The target was the beta subunit of DNA-directed RNA polymerase from Mycoavidus cysteinexigens, possibly just one domain of it.

Target sequence: MSAFQAVSCAGTRATVRPLRDITRELDKVLQGLSSEKVTPGKMTTAEHLERIARDLNQSLMTPVGVCASKTLSLMARLTHLVEQIEEKIKSGAEMEAEQSILAEMAADTVQLQRKINDERLATPLSSTEDLNILDGFNGEANKIRGTIKHLQESIELVQDNAALIEKNQALKQKISELKNNALARA

The starting design was a 92-residue minibinder: MINEVIELIEEVIDAIEDGDKEKAEKVADKVDEKIDEVEEENPGNRFIQIIVQILEFISYILRKIIENPDSKSNSSDLSTAKLLLKFVKKLV

This is the structural model for those sequences.
């Protein structure tokens, strides 16, 4: 098998996914987690959510309130992280720290959903409003998990694209060297 | 007082679901004004401050929906606003 055949096969089996497609999928996620200020001249969305979550935690809220506080805290952390990841994808920066934070947040979200389920099981069936609110926060947690999965996949795609581009450049250099060697023999 | 804000927010949500942007904007202005009144009338009340912060975030979500009627996130955002409103109603 010649080097030219190996290069051709490798190039046709894997395609570089355009960065604009990855960014477009992240923009869909960002539409749900806007970083715009909540009130002109006040706070960003992440800052507002974190303040609400902290104040709920400090005020000795009901078990439903604890679930609300933890959900809002994760939303705030996720909003901030989405912004950082999009910026780093555009700049080509390394994202090992962000991948670690995403894995931690995925575990935290699973633990939150376990707490919501435990509280739901402890809630009397006649307390339909509390059950509806708990189901609502579980729905928000499901959205958070979906977003985390999308971010993890996007980072992996960017890393795969970078590896493929590097491979293609190395192979192009080898082809150029082989062509130059053939010309020198003529 | 807080109940008045809740009723106005429900009116904004209804206007959004009816597609009446002009009514939604007018009532949203009243929501913001009433929230400011609640905050000014209850300085230093930590419980009221928490409620106000949540109501301000709901108002922000609803404004985003009103201003961007073609956004694909609007259904999800409206669901979040409704959830937070239910939570506020439970607290008061």
């Amino acid at each position: 098998m010649s080097a030219f055949q190996a290069v051709s096969c490798a190039g046709t089996r894997a395609t570089v996914r355009p960065l604009r497609d990855i960014t477009r999928e992240l923009d869909k996620v960002l539409q749900g987690l806007s970083s715009e200020k909540v009130t002109p001249g006040k706070m960003t969305t992440a800052e507002h959510l974190e303040r609400i979550a902290r104040d709920l935690n400090q005020s000795l809220m009901t078990p439903v309130g604890v679930c609300a506080s933890k959900t809002l805290s994760l939303m705030a952390r996720l909003t901030h992280l989405v912004e950082q990841i999009e910026e780093k994808i555009k700049s080509g920066a390394e994202m090992e720290a962000e991948q670690s934070i995403l894995a931690e947040m995925a575990a935290d979200t699973v633990q939150l959903q376990r707490k919501i389920n435990d509280e739901r099981l402890a809630t009397p069936l006649s307390s339909t409003e509390d059950l509806n609110i708990l189901d609502g926060f579980n729905g928000e947690a499901n959205k958070i998990r979906g977003t985390i999965k999308h971010l993890q996949e996007s980072i992996e795609l960017v890393q795969d694209n970078a590896a493929l581009i590097e491979k293609n450049q190395a192979l192009k250099q080898k082809i150029s060297e082989l062509k130059n060697n053939a010309l020198a023999r003529a | 007082m807080i109940n008045e804000v809740i009723e106005l927010i429900e009116e904004v949500i209804d206007a959004i679901e009816d597609g009446d942007k002009e009514k939604a904007e007018k009532v949203a202005d009243k929501v913001d004004e009433k929230i400011d009144e609640v905050e000014e009338e209850n300085p230093g009340n930590r419980f009221i401050q928490i409620i106000v912060q949540i109501l301000e975030f709901i108002s922000y979500i609803l404004r985003k929906i009103i201003e961007n009627p073609d956004s694909k996130s609007n259904s999800s955002d409206l669901s979040t606003a409704k959830l937070l409103l239910k939570f506020v109603k439970k607290l008061v």

The site was mostly helical, with hydrophobic target residues such as Leu49, Ile52, Leu56, Ile133 and Phe137 among charged ones such as Arg51, Asp55, Asp130, Glu140 and Lys143. The binder met it with its third and fourth helices.

Every structure and binding outcome here was predicted by computation, not measured. Each mutant was built on, and compared with, the best design so far, called the baseline.

## Mutant 1: binder positions 60 and 90

The first mutant was Tyr60→Asp/Lys90→Leu. Tyr60, on helix 3, had hydrogen-bonded to target Ser34 and packed against Val38. Lys90, on helix 4, had formed a salt bridge with target Asp130 and leaned on Ile133.

The pair greatly weakened predicted binding, and no reliable pose emerged. Losing either the aromatic ring or the charge pair could have been responsible.

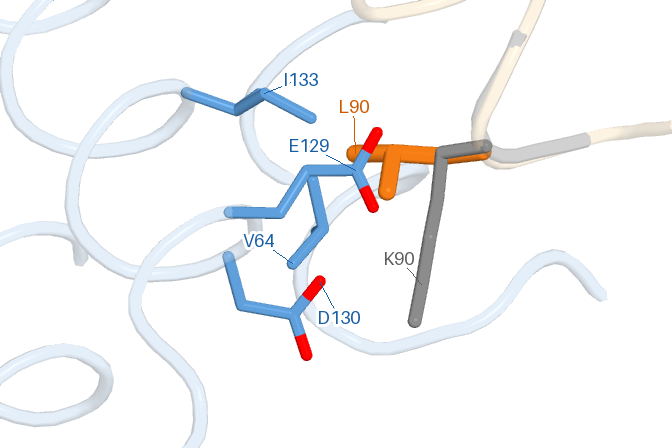
Lys90→Leu laid onto the baseline pose near target Val64, Glu129, Asp130 and Ile133, with the old side chain gray, the new one orange and target residues blue. Throughout, dashed lines are the polar contacts of just the one model drawn; the text counts only contacts that most of the models share.

## Mutant 2: binder positions 57, 73 and 79

Next came Phe57→His/Ser73→Arg/Ser79→Asn. Phe57 had rested on target Thr45 and Leu49. On helix 4, Ser73 had grazed target Gln31 and Gly32, and Ser79 target Lys143.

This set was predicted to fall far short of the baseline. The binder shifted: His57 kept only target Leu49, Arg73 lay against Gln31, and Asn79 found no lasting partner. A polar ring may have suited the leucine poorly, though all three mutations were suspects.

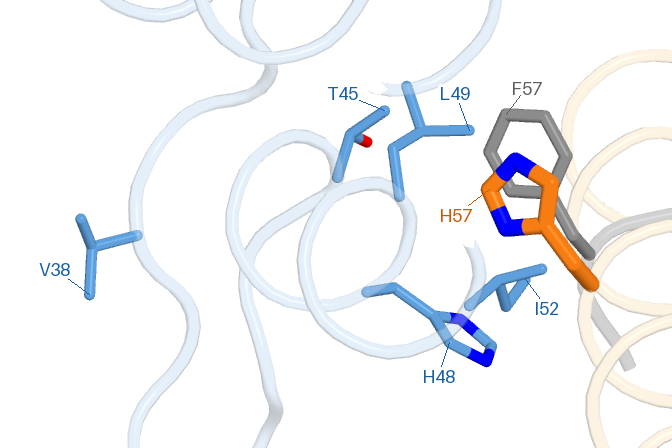
Phe57→His beside target Thr45, His48, Leu49 and Ile52.

## Mutant 3: binder positions 54 and 80

In Ile54→Val/Thr80→Val, the isoleucine had packed against target Ile52, and the threonine had hydrogen-bonded to target Glu140 and Lys143.

Modelled binding dropped sharply. The pose moved, both valines only brushed the target, and binder Ser76 lost its backbone hydrogen bond to target Lys143. Valine is shorter than isoleucine and lacks threonine's hydroxyl, so both helices may have lost some grip.

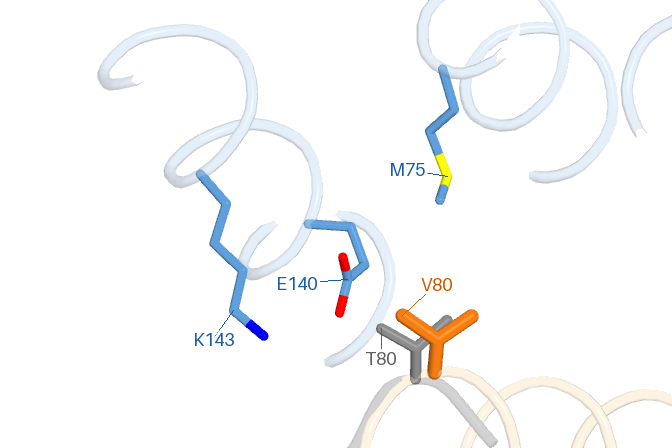
Thr80→Val beside target Met75, Glu140 and Lys143.

## Mutant 4: binder position 90

Lys90→Gln changed only the lysine that had paired with target Asp130 and touched Ile133.

The consequence was much weaker predicted binding. Gln90 still touched target Ile133 and hydrogen-bonded to Asp130, while binder Thr80 lost its bond to target Lys143. The likely problem was giving up a charge pair without gaining any packing at this position.

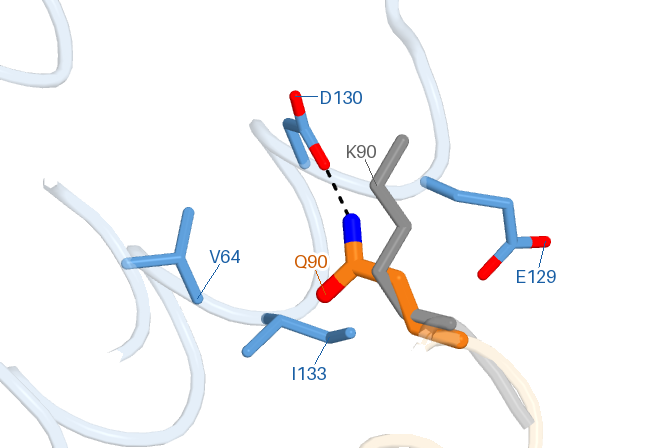
Lys90→Gln beside target Val64, Glu129, Asp130 and Ile133.

## Mutant 5: binder position 60

Tyr60→Lys replaced the ring that had contacted target Ser34 and Val38.

It ranked far below the baseline in the predictions, with no dependable placement on the target. A flexible, charged chain was probably a poor substitute for a flat ring that could both pack and hydrogen-bond.

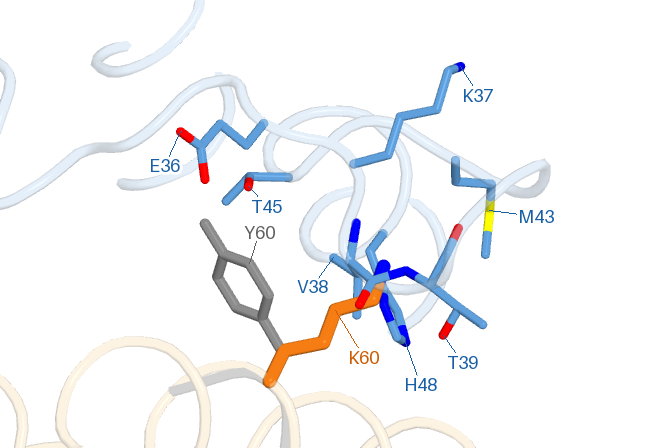
Tyr60→Lys laid onto the baseline pose near target Glu36, Val38, Met43, Thr45 and His48.

## Mutant 6: binder position 73

Ser73→Thr altered a residue that had only skimmed target Gln31 and Gly32.

Computed binding went up, and this mutant became the baseline. Thr73 settled against both target residues. Its extra methyl group plausibly filled a small gap while preserving the hydroxyl.

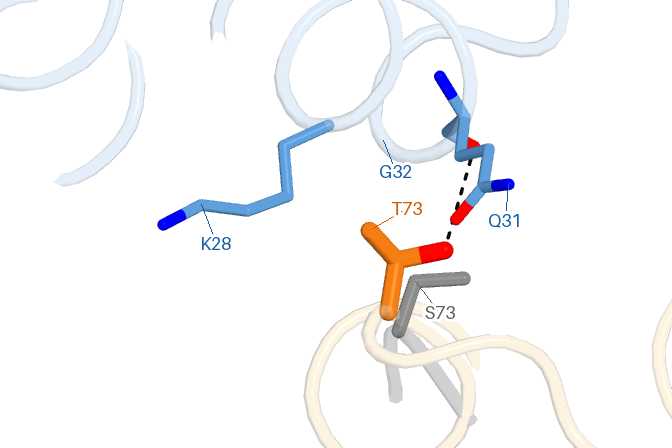
Ser73→Thr beside target Lys28, Gln31 and Gly32.

## Mutant 7: binder positions 53 and 64

Gln53→Trp/Lys64→Thr changed helix 3 twice. Gln53 had packed against target Arg51 and Ile52, hydrogen-bonded to Asp55 and made a backbone hydrogen bond with His48. Lys64 had bonded to the backbone of target Gln31.

These mutations severely weakened predicted binding and left the pose uncertain. Tryptophan may have crowded a polar spot, or threonine may have been too short to replace lysine.

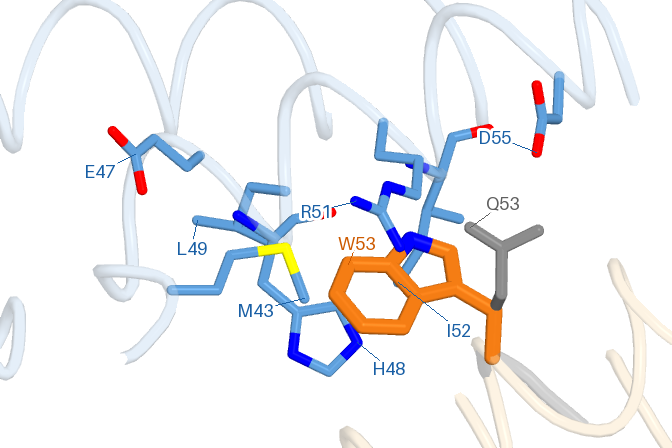
Gln53→Trp laid onto the baseline pose near target His48, Arg51, Ile52 and Asp55.

## Mutant 8: binder positions 46, 60 and 73

This mutant was Arg46→Lys/Tyr60→Arg/Thr73→Ser. Arg46, on helix 3, had hydrogen-bonded to target Gln58 and Ser59. In this baseline Tyr60 bonded to target Thr45, while Thr73 lay against target Gln31 and Gly32.

The trio was predicted to underperform badly, and no convincing complex formed. It undid the helpful threonine and again put a long, positive chain at position 60, so the cost of Lys46 could not be separated.

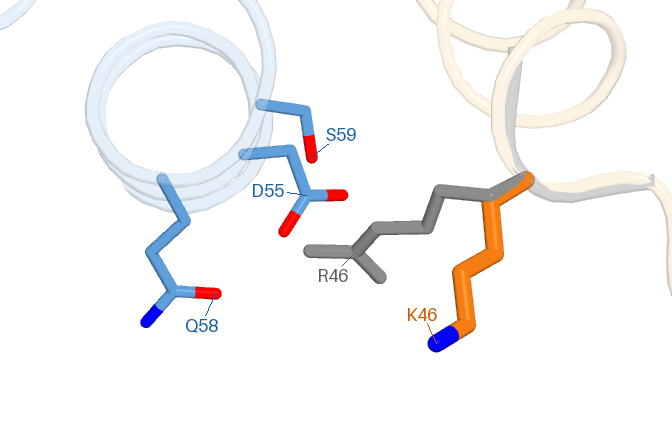
Arg46→Lys laid onto the baseline pose near target Asp55, Gln58 and Ser59.

## Mutant 9: binder positions 57 and 76

Before Phe57→Val/Ser76→Glu, the phenylalanine had covered target Thr45, His48, Leu49 and Ile52. The serine, on helix 4, had made side-chain and backbone hydrogen bonds with target Lys143.

Expected binding fell steeply, with no trustworthy pose. Valine probably could not cover the same patch. Glutamate might seem a natural partner for lysine, but any benefit was hidden in this combination.

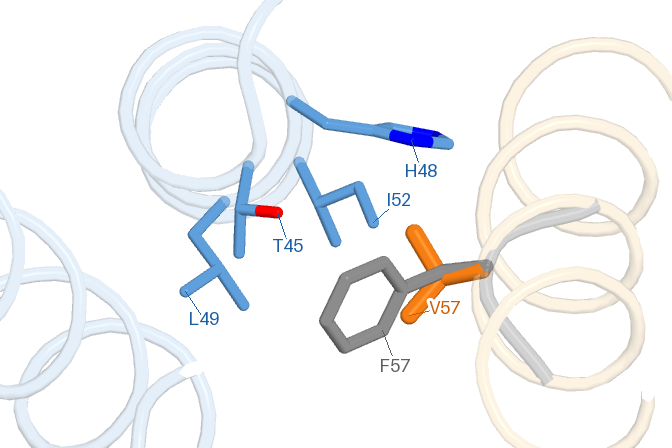
Phe57→Val laid onto the baseline pose near target Thr45, His48, Leu49 and Ile52.

## Mutant 10: binder positions 73, 79 and 80

Thr73→Ser/Ser79→Phe/Thr80→Ala lay entirely on helix 4. Thr73 had contacted target Gln31 and Gly32, Ser79 had grazed target Lys143, and Thr80 had bonded to target Glu140 and Lys143.

The result was a large loss of predicted binding and an unresolved pose. Removing the hydroxyl at position 80 may have mattered, as could the added bulk next door or the return to Ser73.

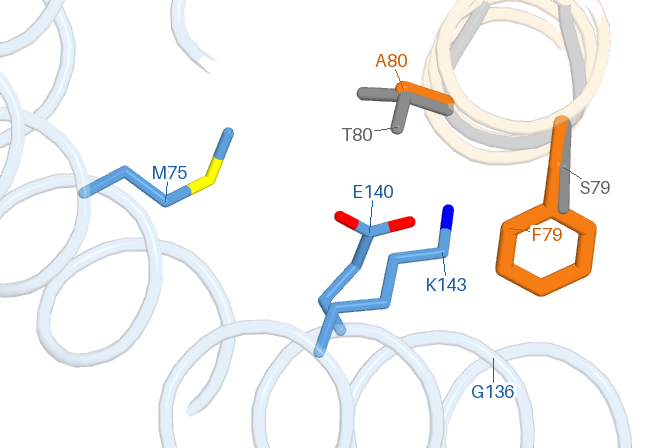
Thr80→Ala and Ser79→Phe laid onto the baseline pose near target Met75, Gly136, Glu140 and Lys143.

## Mutant 11: binder positions 84, 86 and 91

Leu84→Met/Lys86→Asn/Leu91→Phe sat farther along helix 4. Leu84 and Lys86 had lightly touched target Leu72 and Ile133, respectively, and Leu91 had packed against target Leu60.

The model placed this set well behind the baseline. Met84 nestled against target Leu72 and Phe137 and Asn86 still grazed Ile133, but Phe91 had no stable contact. Contacts elsewhere were reshuffled, with binder Gln53 and Ser76 losing backbone hydrogen bonds. Better local packing apparently did not offset the disturbance.

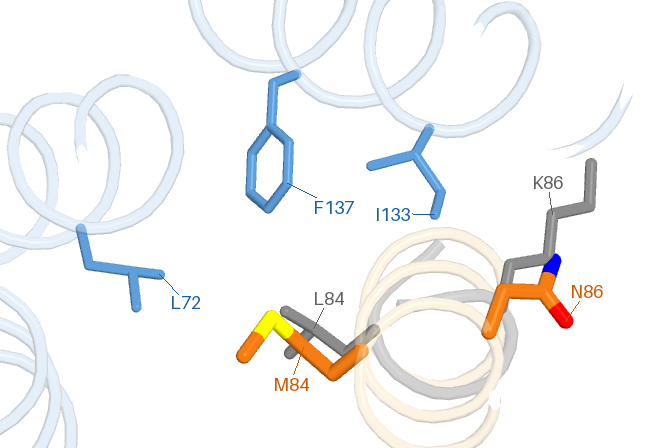
Leu84→Met and Lys86→Asn beside target Leu72, Ile133 and Phe137.

## Mutant 12: binder positions 53 and 90

Gln53→Glu/Lys90→Tyr changed the glutamine lying by target His48, Arg51, Ile52 and Asp55, and the lysine paired with target Asp130.

Predicted binding rose, and both mutations entered the baseline. Glu53 formed a salt bridge with target Arg51, despite sitting near the like-charged Asp55. Tyr90 hydrogen-bonded to target Asp130 and packed against it, Val64, Glu129 and Ile133. That broad contact may have repaid the lost charge in a way glutamine could not, although neither mutation was tested alone.

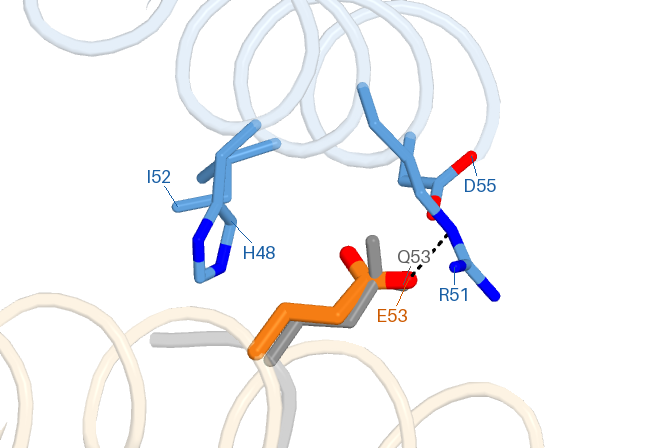
Gln53→Glu beside target His48, Arg51, Ile52 and Asp55.

## Mutant 13: binder positions 51 and 53

In Ile51→Val/Glu53→Ile, the old isoleucine on helix 3 had made no consistent target contact, while the glutamate had paired with target Arg51.

The change left predicted binding far weaker and the pose in doubt. A hydrophobic side chain between target Arg51 and Asp55 could satisfy neither charge, a plausible cause, though Val51 might also have affected the binder's own packing.

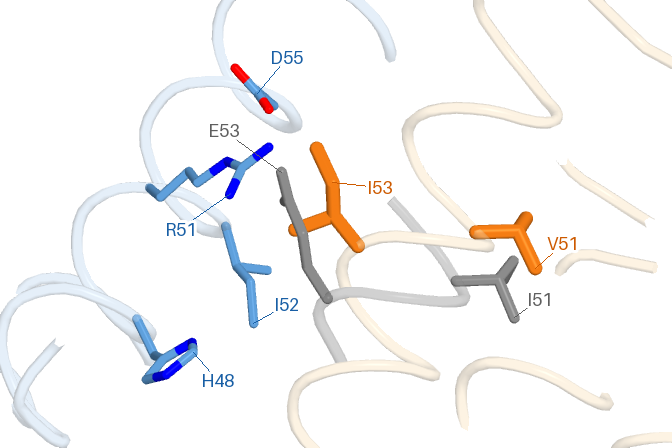
Glu53→Ile and Ile51→Val with target His48, Arg51, Ile52 and Asp55.

## Mutant 14: binder positions 87 and 90

Phe87→Trp/Tyr90→Met replaced two rings on helix 4. Phe87 had sat among target Leu56, Ala68, Ile133 and Phe137, and Tyr90 had spanned target Val64, Glu129, Asp130 and Ile133.

This pair trailed the baseline by a wide margin in the predictions, without a credible pose. Tryptophan may have overfilled the pocket, and methionine had no hydroxyl to offer target Asp130.

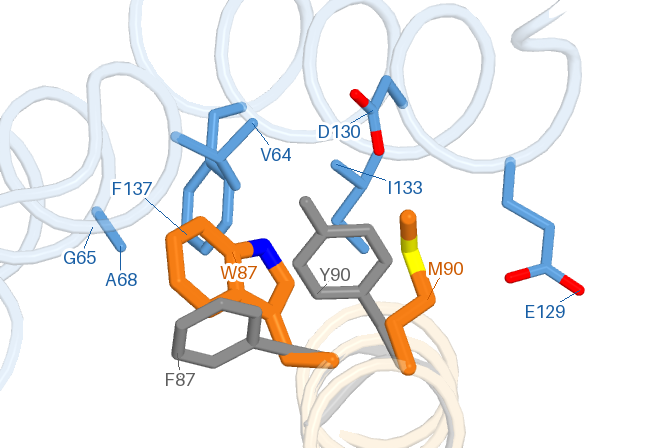
Phe87→Trp and Tyr90→Met laid onto the baseline pose near target Val64, Ala68, Asp130, Ile133 and Phe137.

## Mutant 15: binder positions 60, 71 and 92

Tyr60→His/Ser71→Asp/Val92→Ala combined one helix position with two in loops. Tyr60 had bonded to target Thr45, Ser71 had brushed target Gln31, and Val92 had no regular partner.

Modelled binding improved, and all three were carried forward. His60 hydrogen-bonded to target Glu36 and Thr45 and packed against Thr44, Thr45 and His48. Binder Glu56 gained a salt bridge with target Arg51, though binder Glu53 and Thr73 lost some contact. Asp71 and Ala92 made no lasting target contact, so the compact polar ring was the likeliest contributor, but it was not isolated.

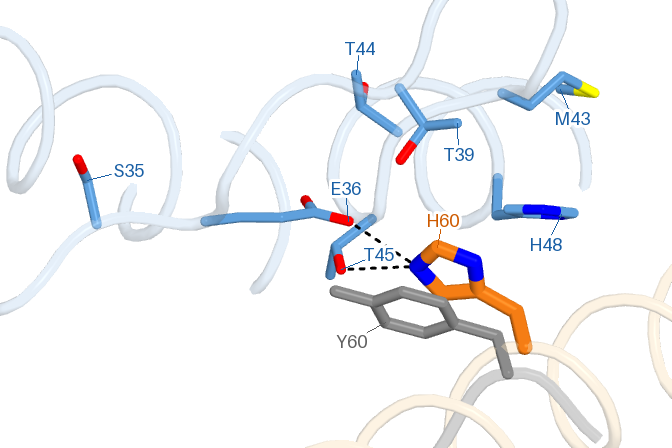
Tyr60→His beside target Glu36, Met43, Thr44, Thr45 and His48.

## Mutant 16: binder position 79

Ser79→His enlarged a residue that had only grazed target Glu140 and Lys143.

It substantially weakened predicted binding. His79 touched the same residues just as lightly, so its own contacts did not explain the loss. The pose shifted, however, costing binder His60 some packing and binder Ser76 its backbone bond to target Lys143. Since asparagine and phenylalanine here had also appeared in poorer mutants, room may have been limited.

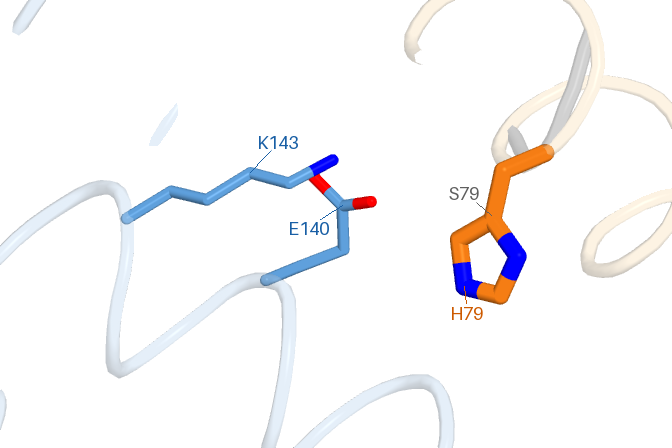
Ser79→His beside target Glu140 and Lys143, with the old binder laid onto the new pose.

## Mutant 17: binder positions 54, 74 and 87

In Ile54→Phe/Asn74→Gly/Phe87→Leu, Ile54 had touched target Ile52, Asn74 on helix 4 had no steady partner, and Phe87 had occupied the pocket by target Leu56, Ala68, Ile133 and Phe137.

The set was predicted to perform much worse than the baseline. In a shifted pose, Phe54 reached target Ile52 and Leu56, while Leu87 kept only Ile133 and Phe137. Leucine probably underfilled the pocket, and Gly74, still away from the target, may have loosened its helix.

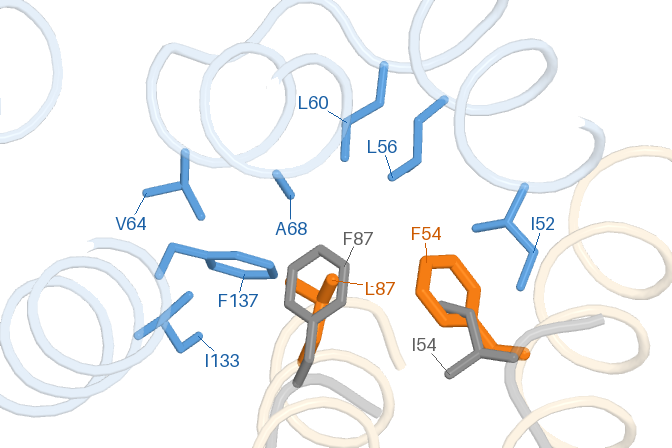
Phe87→Leu and Ile54→Phe beside target Ile52, Leu56, Ala68, Ile133 and Phe137.

## Mutant 18: binder position 87

Phe87→Met changed only the ring sitting among target Leu56, Ala68, Ile133 and Phe137.

Computed binding was far down on the baseline. Met87 retained just target Leu56, and binder Ile50, His60 and Thr80 each lost a contact. Being hydrophobic was apparently not enough: the pocket seemed to need phenylalanine's size and shape.

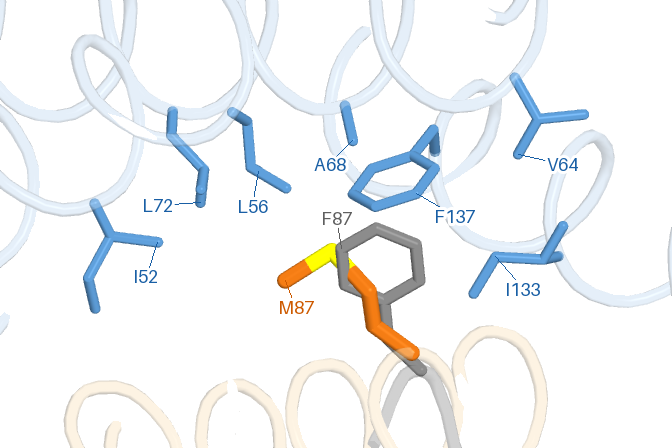
Phe87→Met beside target Leu56, Val64, Ala68, Ile133 and Phe137.

## What this target wants

The best design was mutant 15, carrying Gln53→Glu/Tyr60→His/Ser71→Asp/Ser73→Thr/Lys90→Tyr/Val92→Ala. Its interface was modelled with confidence, and its predicted binding was far better than that of the start.

Final sequence: MINEVIELIEEVIDAIEDGDKEKAEKVADKVDEKIDEVEEENPGNRFIQIIVEILEFISHILRKIIENPDDKTNSSDLSTAKLLLKFVKYLA

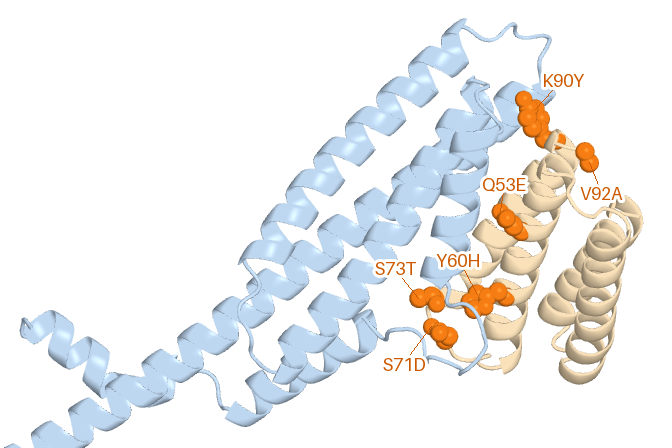
The whole final complex, with the target pale blue, the binder pale orange and side chains that differ from the start as orange spheres.

The predictions favored a closely fitted hydrophobic center: binder Phe87 among target Leu56, Ala68, Ile133 and Phe137, and binder Phe57 over target Thr45, His48, Leu49 and Ile52. Binder Ile50, Ile54 and Leu83 supplied the surrounding packing.

Around that center, they favored polar groups matched to their partners. Binder His60 bonded to target Glu36 and Thr45, and binder Tyr90 to target Asp130, both rings also packing broadly. Binder Ser76 and Thr80 held target Lys143, with Thr80 also reaching Glu140. Binder Glu53 and Glu56 faced target Arg51, and Glu56 made the salt bridge in the final model. Threonine was preferred to serine at binder position 73.

The clearest things to avoid, from single mutations, were methionine at binder position 87, lysine at 60, glutamine at 90 and histidine at 79. More tentatively, the predictions favored keeping the ring at 57, the hydroxyls at 76 and 80, a small residue at 79 and a polar one at 53.